How does a small protein hold on to a surface that mixes greasy side chains with backbone groups in need of hydrogen bonds? Nonpolar patches call for close-fitting nonpolar partners, while any polar group taken out of water needs a new partner in the right place. The target that poses this problem is a glutamine amidotransferase domain-containing protein from Aspergillaceae. Nothing here is measured: the structures are predictions, and every binding outcome is inferred from them.

Target sequence: MRTMCIAVIECDSPIDPVRERLGTYGDMFERLLNSGLRSLKWENKVNLKVTKTSVVDNPVFPSPETYDAILLTGSKWDAFSDSGWIIELTKYVAKIFKETTKLILGICFGHQIIARALGASIGRGSKGWEIAVEPIALSEPGWSLFGKETLVCH

Starting minibinder: RRDDDERRVLATNGSGISLIYPSDPDDELKNLIRPLLFDVIDGLPELREESEDDEDFFFLFFFFQ

Structure prediction before any mutation:
């Protein structure tokens, strides 16, 4: 039995009617992650722990020692703006990418934050590491191509 | 463990989703997290169906904007 810890970084809050029915973005992803465990038949194999951190009003981020992966949610905010919490989030993601091997998933806004963080890391990279990037235009249910189009630079 | 592999894999799709993971295929935990995250993405439409007539722009914005 392995414990898998996924930290959801909440980059927005649902409007009140949605939050009353579905909870926060963290609660939604926790349900989807548990549904994924059931779909993969991993309930007896994995002990899933999901943490949830809201970072819009208080940009304090979880320490990488507490998780195996982060998940950056979507947001109505512009990922390339100069808002303080967005700058701090971008710095945090760049640091996790540069200093750890943790998995980083970004969705919509979160995807854009990853792109912004990698640009800053590449522009200031002094360690000789390489990043493989391939923008893949996928049709609906195109995730199998996603796995095949994994790139390694050089 | 990160000293074993300085390479990262960035996988992205046209729907605005990115996943960064180390390229070590022998990491048991990493091999579990990756497919789990893909199942999360495939499950997003189910949450939308529960939010009829609502301010469901959040789900569309969240996952398809």
């Amino acid at each position: 039995m392995r414990t898998m810890c996924i930290a959801v970084i909440e980059c927005d809050s649902p409007i009140d009617p949605v939050r009353e029915r579905l909870g926060t973005y963290g609660d939604m992803f926790e349900r989807l992650l548990n549904s994924g465990l059931r779909s993969l038949k991993w309930e007896n194999k994995v002990n899933l722990k999901v943490t949830k951190t809201s970072v819009v009003d208080n940009p304090v981020f979880p320490s990488p020692e507490t998780y195996d992966a982060i998940l950056l949610t979507g947001s109505k905010w512009d990922a390339f703006s100069d808002s303080g919490w967005i700058i701090e989030l971008t710095k945090y993601v760049a640091k996790i990418f540069k200093e750890t091997t943790k998995l980083i998933l970004g969705i919509c806004f979160g995807h854009q934050i990853i792109a912004r963080a990698l640009g800053a890391s590449i522009g200031r990279g002094s360690k000789g590491w390489e990043i493989a990037v391939e923008p893949i235009a996928l049709s609906e249910p195109g995730w199998s191509l996603f796995g095949k189009e994994t790139l390694v630079c050089h | 463990r990160r000293d074993d592999d300085e390479r990262r894999v960035l996988a992205t799709n046209g729907s605005g989703i990115s996943l960064i993971y180390p390229s070590d295929p022998d990491d048991e935990l990493k091999n579990l997290i990756r497919p789990l995250l893909f199942d999360v993405i495939d499950g997003l439409p189910e949450l939308r169906e529960e939010s009829e007539d609502d301010e469901d722009f959040f789900f569309l914005f969240f996952f398809f904007q």

The 65-residue binder meets the target with two strands and two helices. Its second strand forms backbone hydrogen bonds with target I104, G106 and C108, and its first helix lies across a largely nonpolar surface. Mutations always refer to binder residues. Each mutant is built on, and compared with, the reference, meaning the best design so far.

What does L37E+E50V do? Predicted affinity is much lower, and the reference stays. Binder L37, in the first helix, rests on target L105, while the backbone of loop residue E50 hydrogen-bonds to target R21. The mutant has no reliable pose. A charge against leucine is a plausible cost, though the two mutations cannot be separated.

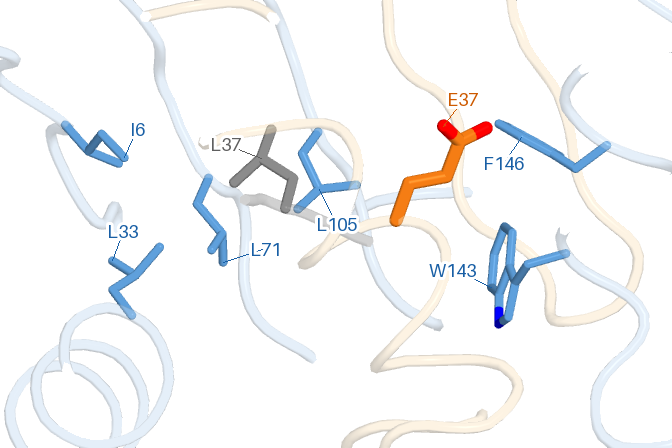
L37E near target L33, L105 and W143, with the mutant laid onto the earlier pose, the old side chain gray, the new one orange and target residues blue. Here and below, any dashes link polar atoms that lie close in one sampled model; the description keeps to bonds found in a majority of the models.

How does S18N, in the second strand, fare? It is computed to be unfavorable and is dropped. Binder S18 pairs its backbone with target G106, hydrogen-bonds to H111 and fits against H111 and I114. With asparagine, the binder cannot be placed confidently. The longer polar side chain probably fits this spot less well than serine.

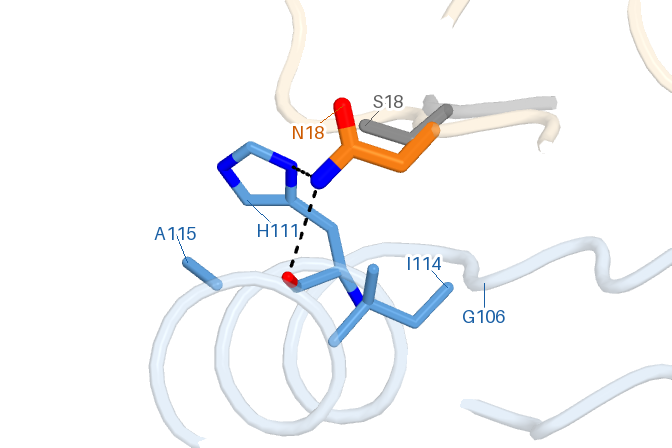
S18N beside target G106, H111 and I114.

What follows from I41Y+F58I? Predicted affinity is lower, so neither is kept. Binder I41, in the first helix, touches target W143, and F58, in the second, touches target Y25. The mutant's pose is uncertain. Either a bulkier, more polar residue at 41 or a lost aromatic ring at 58 could be responsible.

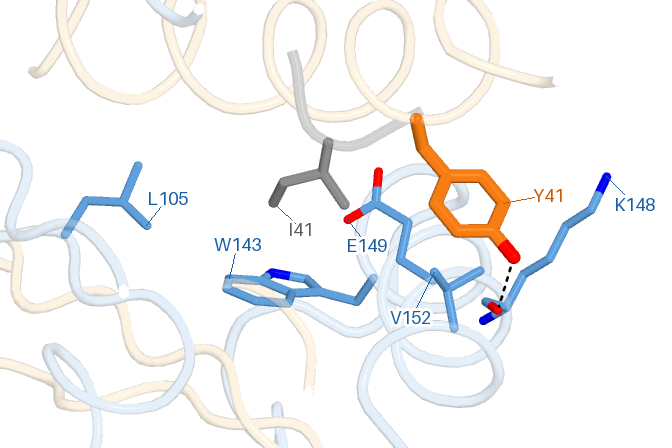
I41Y with target L105, W143 and K148.

And I20Q+I41W? This pair is computed to be strongly unfavorable, leaving the reference in place. Binder I20 pairs its backbone with target I104 and nestles among F97, I104, I114 and L118. No dependable pose emerges. Glutamine's amide would be poorly satisfied in that greasy cluster, but tryptophan at 41, replacing the isoleucine next to target W143, may also contribute.

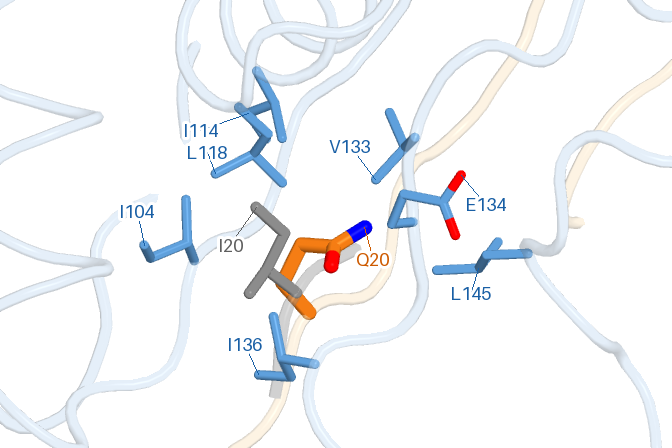
I20Q among target I104, I114 and L118.

What about G16D+I41A? Predicted affinity is lower, and the pair is discarded. Binder G16, in the second strand, makes a backbone hydrogen bond with target C108. The mutant's placement is unresolved. Aspartate adds charge beside that bond, and alanine offers target W143 less surface than isoleucine does; either might matter.

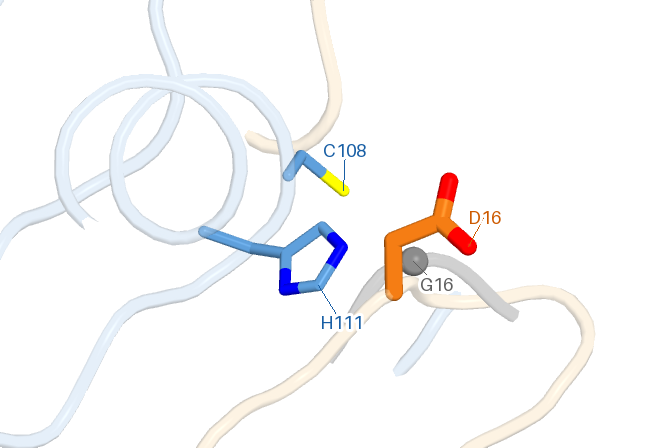
G16D next to target C108 and H111.

What happens with L10V+L29I? Predicted affinity is much higher, and this mutant becomes the reference. In the first strand, binder L10 makes a backbone hydrogen bond with target A132, whereas V10 packs against target L118 and I131. In the first helix, I29 keeps leucine's neighbors, target R2, M4 and D68. Valine suits strands and may seat this one better, but the pose also shifts, and neither mutation is tested alone.

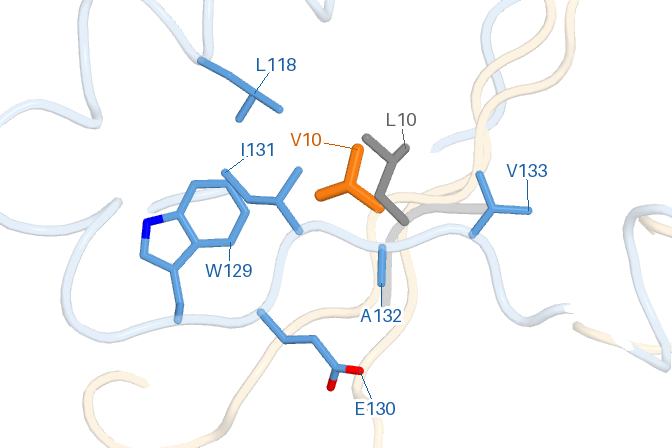
L10V with target L118, I131 and A132.

How does I17M+F63R compare? Predicted affinity is essentially unchanged, and the reference stands. Binder residue 17, in the second strand, only grazes target G106 and H111 as either isoleucine or methionine. In the second helix, F63 has backbone hydrogen bonds to target S75 and K76, while R63 has no lasting contact. Those bonds appear dispensable.

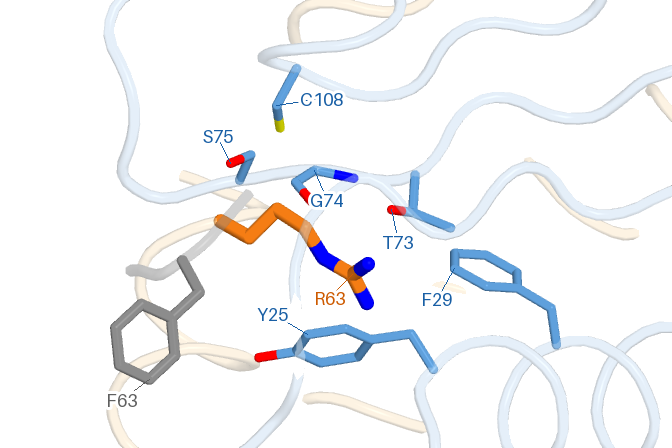
F63R near target Y25, G74 and S75, with the old binder laid onto the new pose.

What comes of K30T+D54A? The pair is computed to be roughly neutral and is not adopted. Binder K30, in the first helix, hydrogen-bonds to target T101 and leans on L103; threonine merely brushes L103. In the second helix, D54 has no stable partner, and alanine just reaches target R21. The pose shifts, and binder D56 loses a salt bridge to target R21 while P22 gains contact with target T101. Gains and losses may cancel.

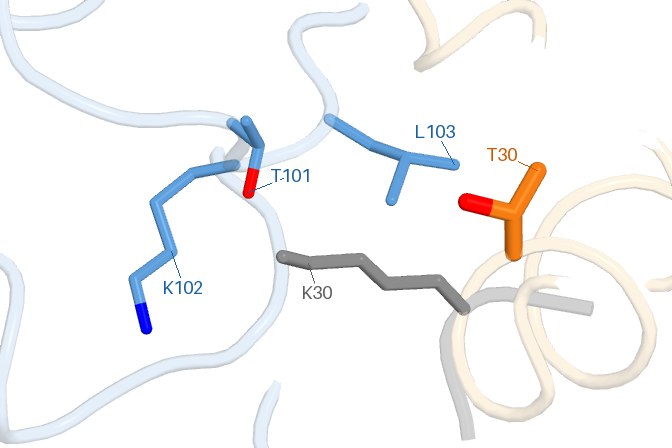
K30T beside target T101, K102 and L103.

What is the effect of I17S+L36N? Predicted affinity is far lower, so the reference is retained. Binder I17 makes only light contact, but L36, in the first helix, sits among target M4, L33, G36, L37 and L40. The mutant has no trustworthy pose. A polar amide in this nonpolar pocket is the likelier cause, although serine at 17 is not cleared.

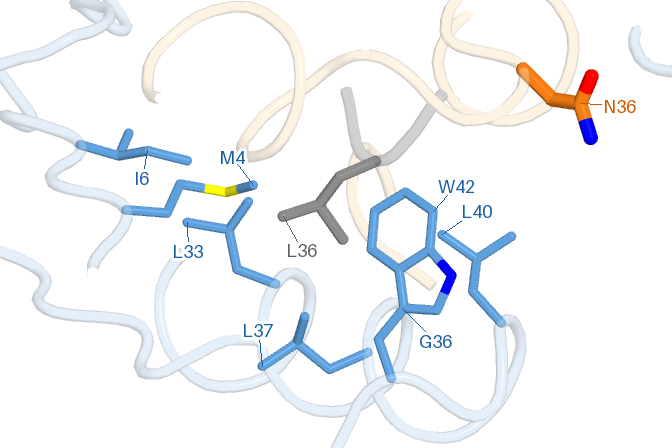
L36N among target M4, L33, L37 and L40, with the mutant laid onto the earlier pose.

Where does N13F+I17V lead? It is computed to be favorable and becomes the reference. Binder N13, in the first strand, touches target W143; phenylalanine reaches both W143 and L138. V17, like isoleucine, only skims target L105, G106 and H111. Elsewhere, binder S18 stops packing on target H111 and V40 leaves target F29, while P22 meets target T101. An aromatic ring covering a nonpolar patch is a reasonable explanation, but valine may share the credit.

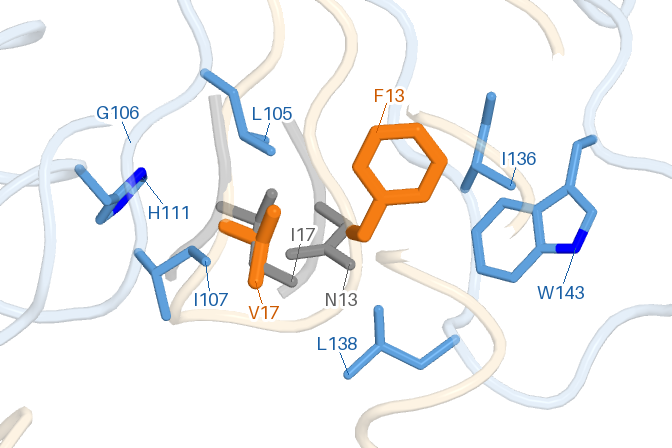
N13F and I17V with target L105, G106, H111, L138 and W143.

How does I33V+F64A turn out? Predicted affinity stays about level, and neither mutation is carried forward. Binder I33, in the first helix, contacts target M4, D68, A69 and L103; the shorter valine keeps M4 and L103. Loop residue F64 grazes target S75 and F109, and alanine has no steady partner. The pose shifts and binder L36 loses target M4, yet the trimming seems tolerated.

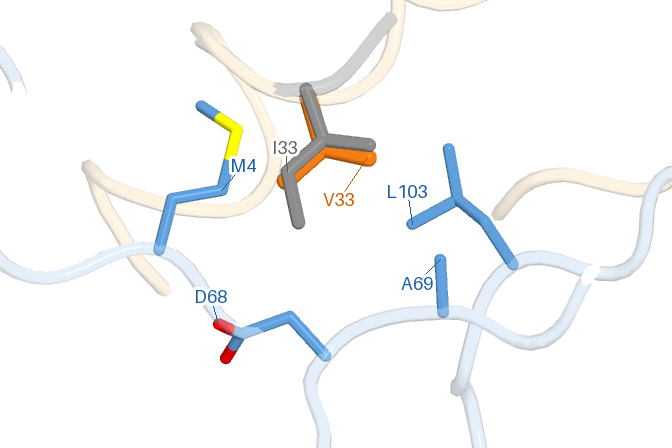
I33V with target M4, D68, A69 and L103.

What does R7E+F59A bring? There is no appreciable change in predicted affinity, so the reference remains. Binder R7, in a loop, has no persistent contact, while glutamate touches target C153. Residue 59, in the second helix, has none as either phenylalanine or alanine. Both sites seem peripheral in this pose.

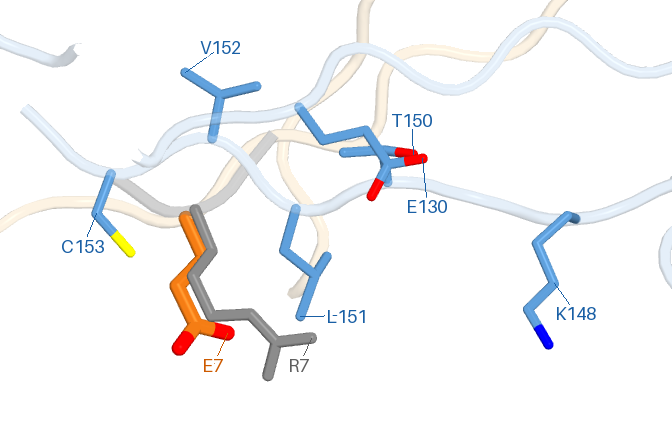
R7E near target E130, K148 and C153.

And R8S+F63V? This pair is computed to be unfavorable and is set aside. Binder R8, in the first strand, hydrogen-bonds to the backbone of target F97 and T100 and lies against F97. Serine keeps only the packing, and the pose shifts. V63 gives up a faint touch on target K76. Since position 63 tolerated arginine earlier, the lost reach and hydrogen bonds of R8 are the likelier cause.

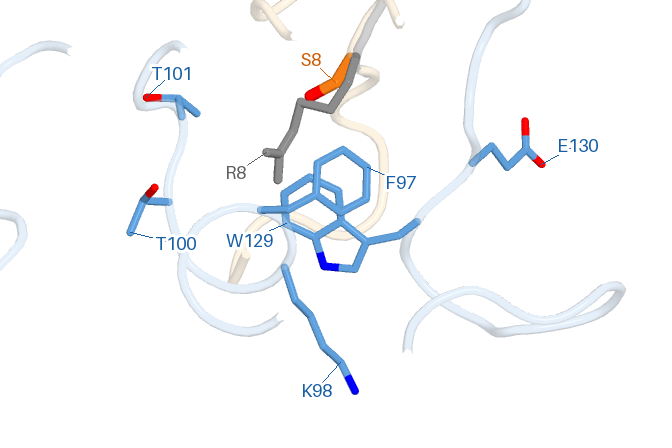
R8S beside target F97, K98 and T100.

What does G16N do on its own? It is computed to be about neutral and is not kept. Asparagine preserves the backbone hydrogen bond to target C108 and adds packing on that residue. Glycine is therefore not essential here, which suggests that the earlier G16D+I41A result reflects aspartate in particular or the alanine at 41.

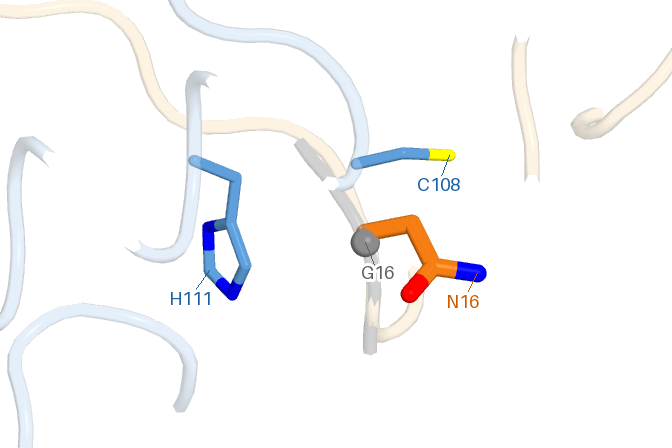
G16N next to target C108 and H111.

How does E6L+S18E fare? Predicted affinity is lower, and the reference holds. Binder loop residue 6 has no steady contact in either form. E18 keeps the hydrogen bonds to target G106 and H111 but packs on H111 instead of I114. The pose shifts, costing binder V10 its contact with target L118 and I20 its packing on target I104. Together with S18N, this suggests that position 18 needs a small side chain.

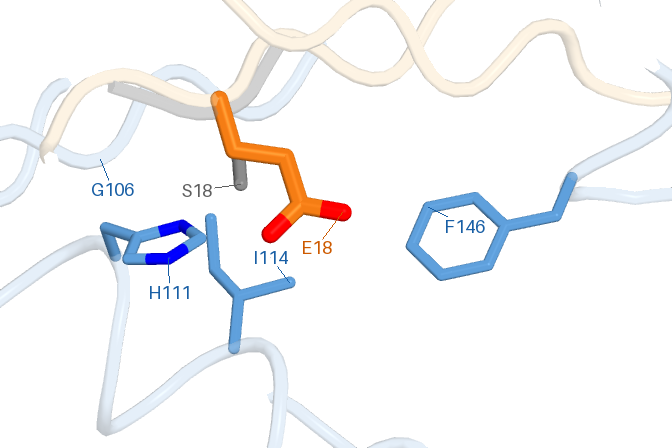
S18E with target G106, H111 and I114.

What happens with Y21F+Q65E? The pair is computed to be highly unfavorable and is rejected. Binder residue 21, in the second strand, rests on target L103 with or without its hydroxyl. The terminal Q65 brushes target C108, and glutamate does not hold that contact. The pose shifts, with binder L36 losing target M4 and S18 regaining packing on target H111. These modest changes do not explain so large a drop.

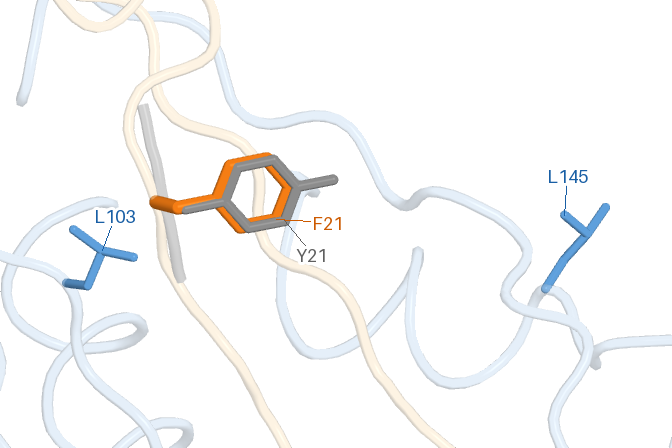
Y21F near target L103 and L145.

What about I41M+F59M? Predicted affinity is lower, so both are dropped. Binder I41 bridges target L105 and W143, whereas methionine touches only L105. Residue 59 has no stable contact either way and tolerated alanine earlier. That points to position 41, where branched isoleucine may fit better than flexible methionine.

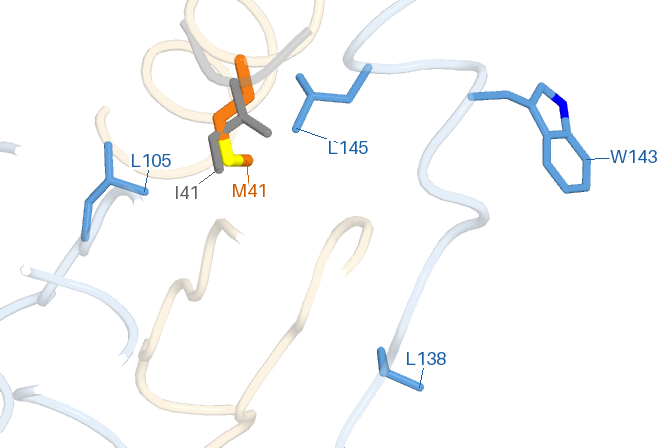
I41M with target L105, L138 and W143.

How does L32F, in the first helix, compare? It is computed to be favorable and becomes the reference. Binder L32 touches target W42 alone, while phenylalanine spans target R2, W42 and V46. The pose shifts: binder I29 trades target R2 and D68 for L103, F13 meets target G147, and K30 loses its hydrogen bond to the backbone of target T101. This single mutation accounts for the gain, probably because its broad ring covers more of the surface around the tryptophan.

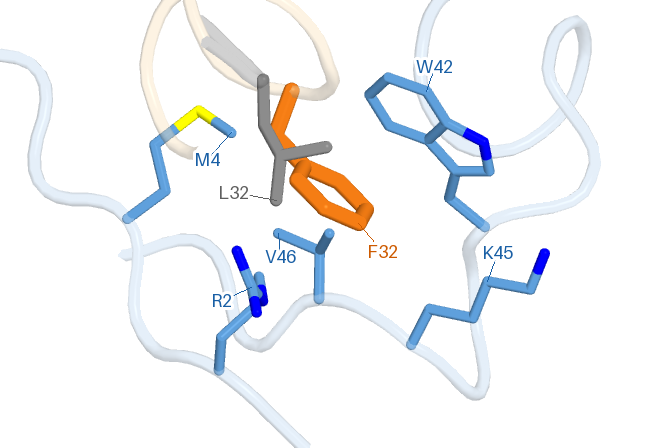
L32F beside target R2, W42 and V46.

The best design overall carries L10V+N13F+I17V+L29I+L32F. Its interface is confidently modelled, and its predicted affinity is much higher than that of the starting binder.

Final sequence: RRDDDERRVVATFGSGVSLIYPSDPDDEIKNFIRPLLFDVIDGLPELREESEDDEDFFFLFFFFQ

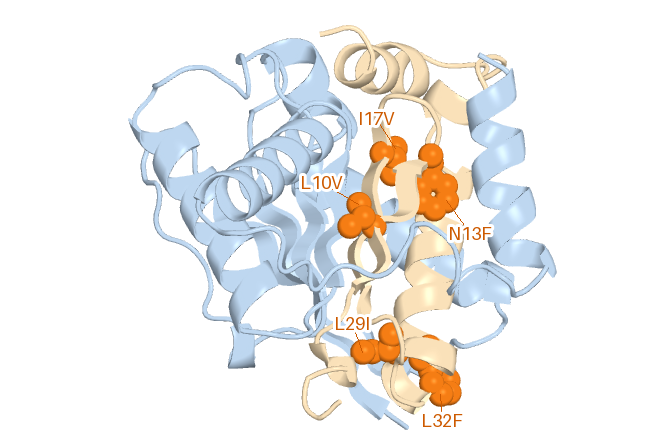
The final complex, with the target pale blue, the binder pale orange and side chains that differ from the start as orange spheres.

What does this target want from a binder? The predictions favor a strand that pairs with target I104, G106 and C108, carrying a small serine at binder position 18 beside target H111 and a nonpolar isoleucine at 20 against target F97, I114 and L118. On the binder's first strand, they favor arginine at 8 to reach the backbone of target F97 and T100, valine at 10 against target L118 and I131, and phenylalanine at 13. Along its first helix, they favor an aromatic ring at 32 by target W42, leucines at 36 and 37, and isoleucine at 41 by target L105.

The predictions argue against polar or charged side chains at binder positions 20, 36 and 37, longer ones at 18, and shortening R8. Every mutant that replaces I41 has lower predicted affinity, and Y21F+Q65E is best avoided even though its cost is unexplained. Binder positions 7, 30, 54, 59, 63 and 64 look more forgiving. Apart from the single mutations at 16, 18 and 32, the tests involve pairs, so most preferences for individual residues remain inferences.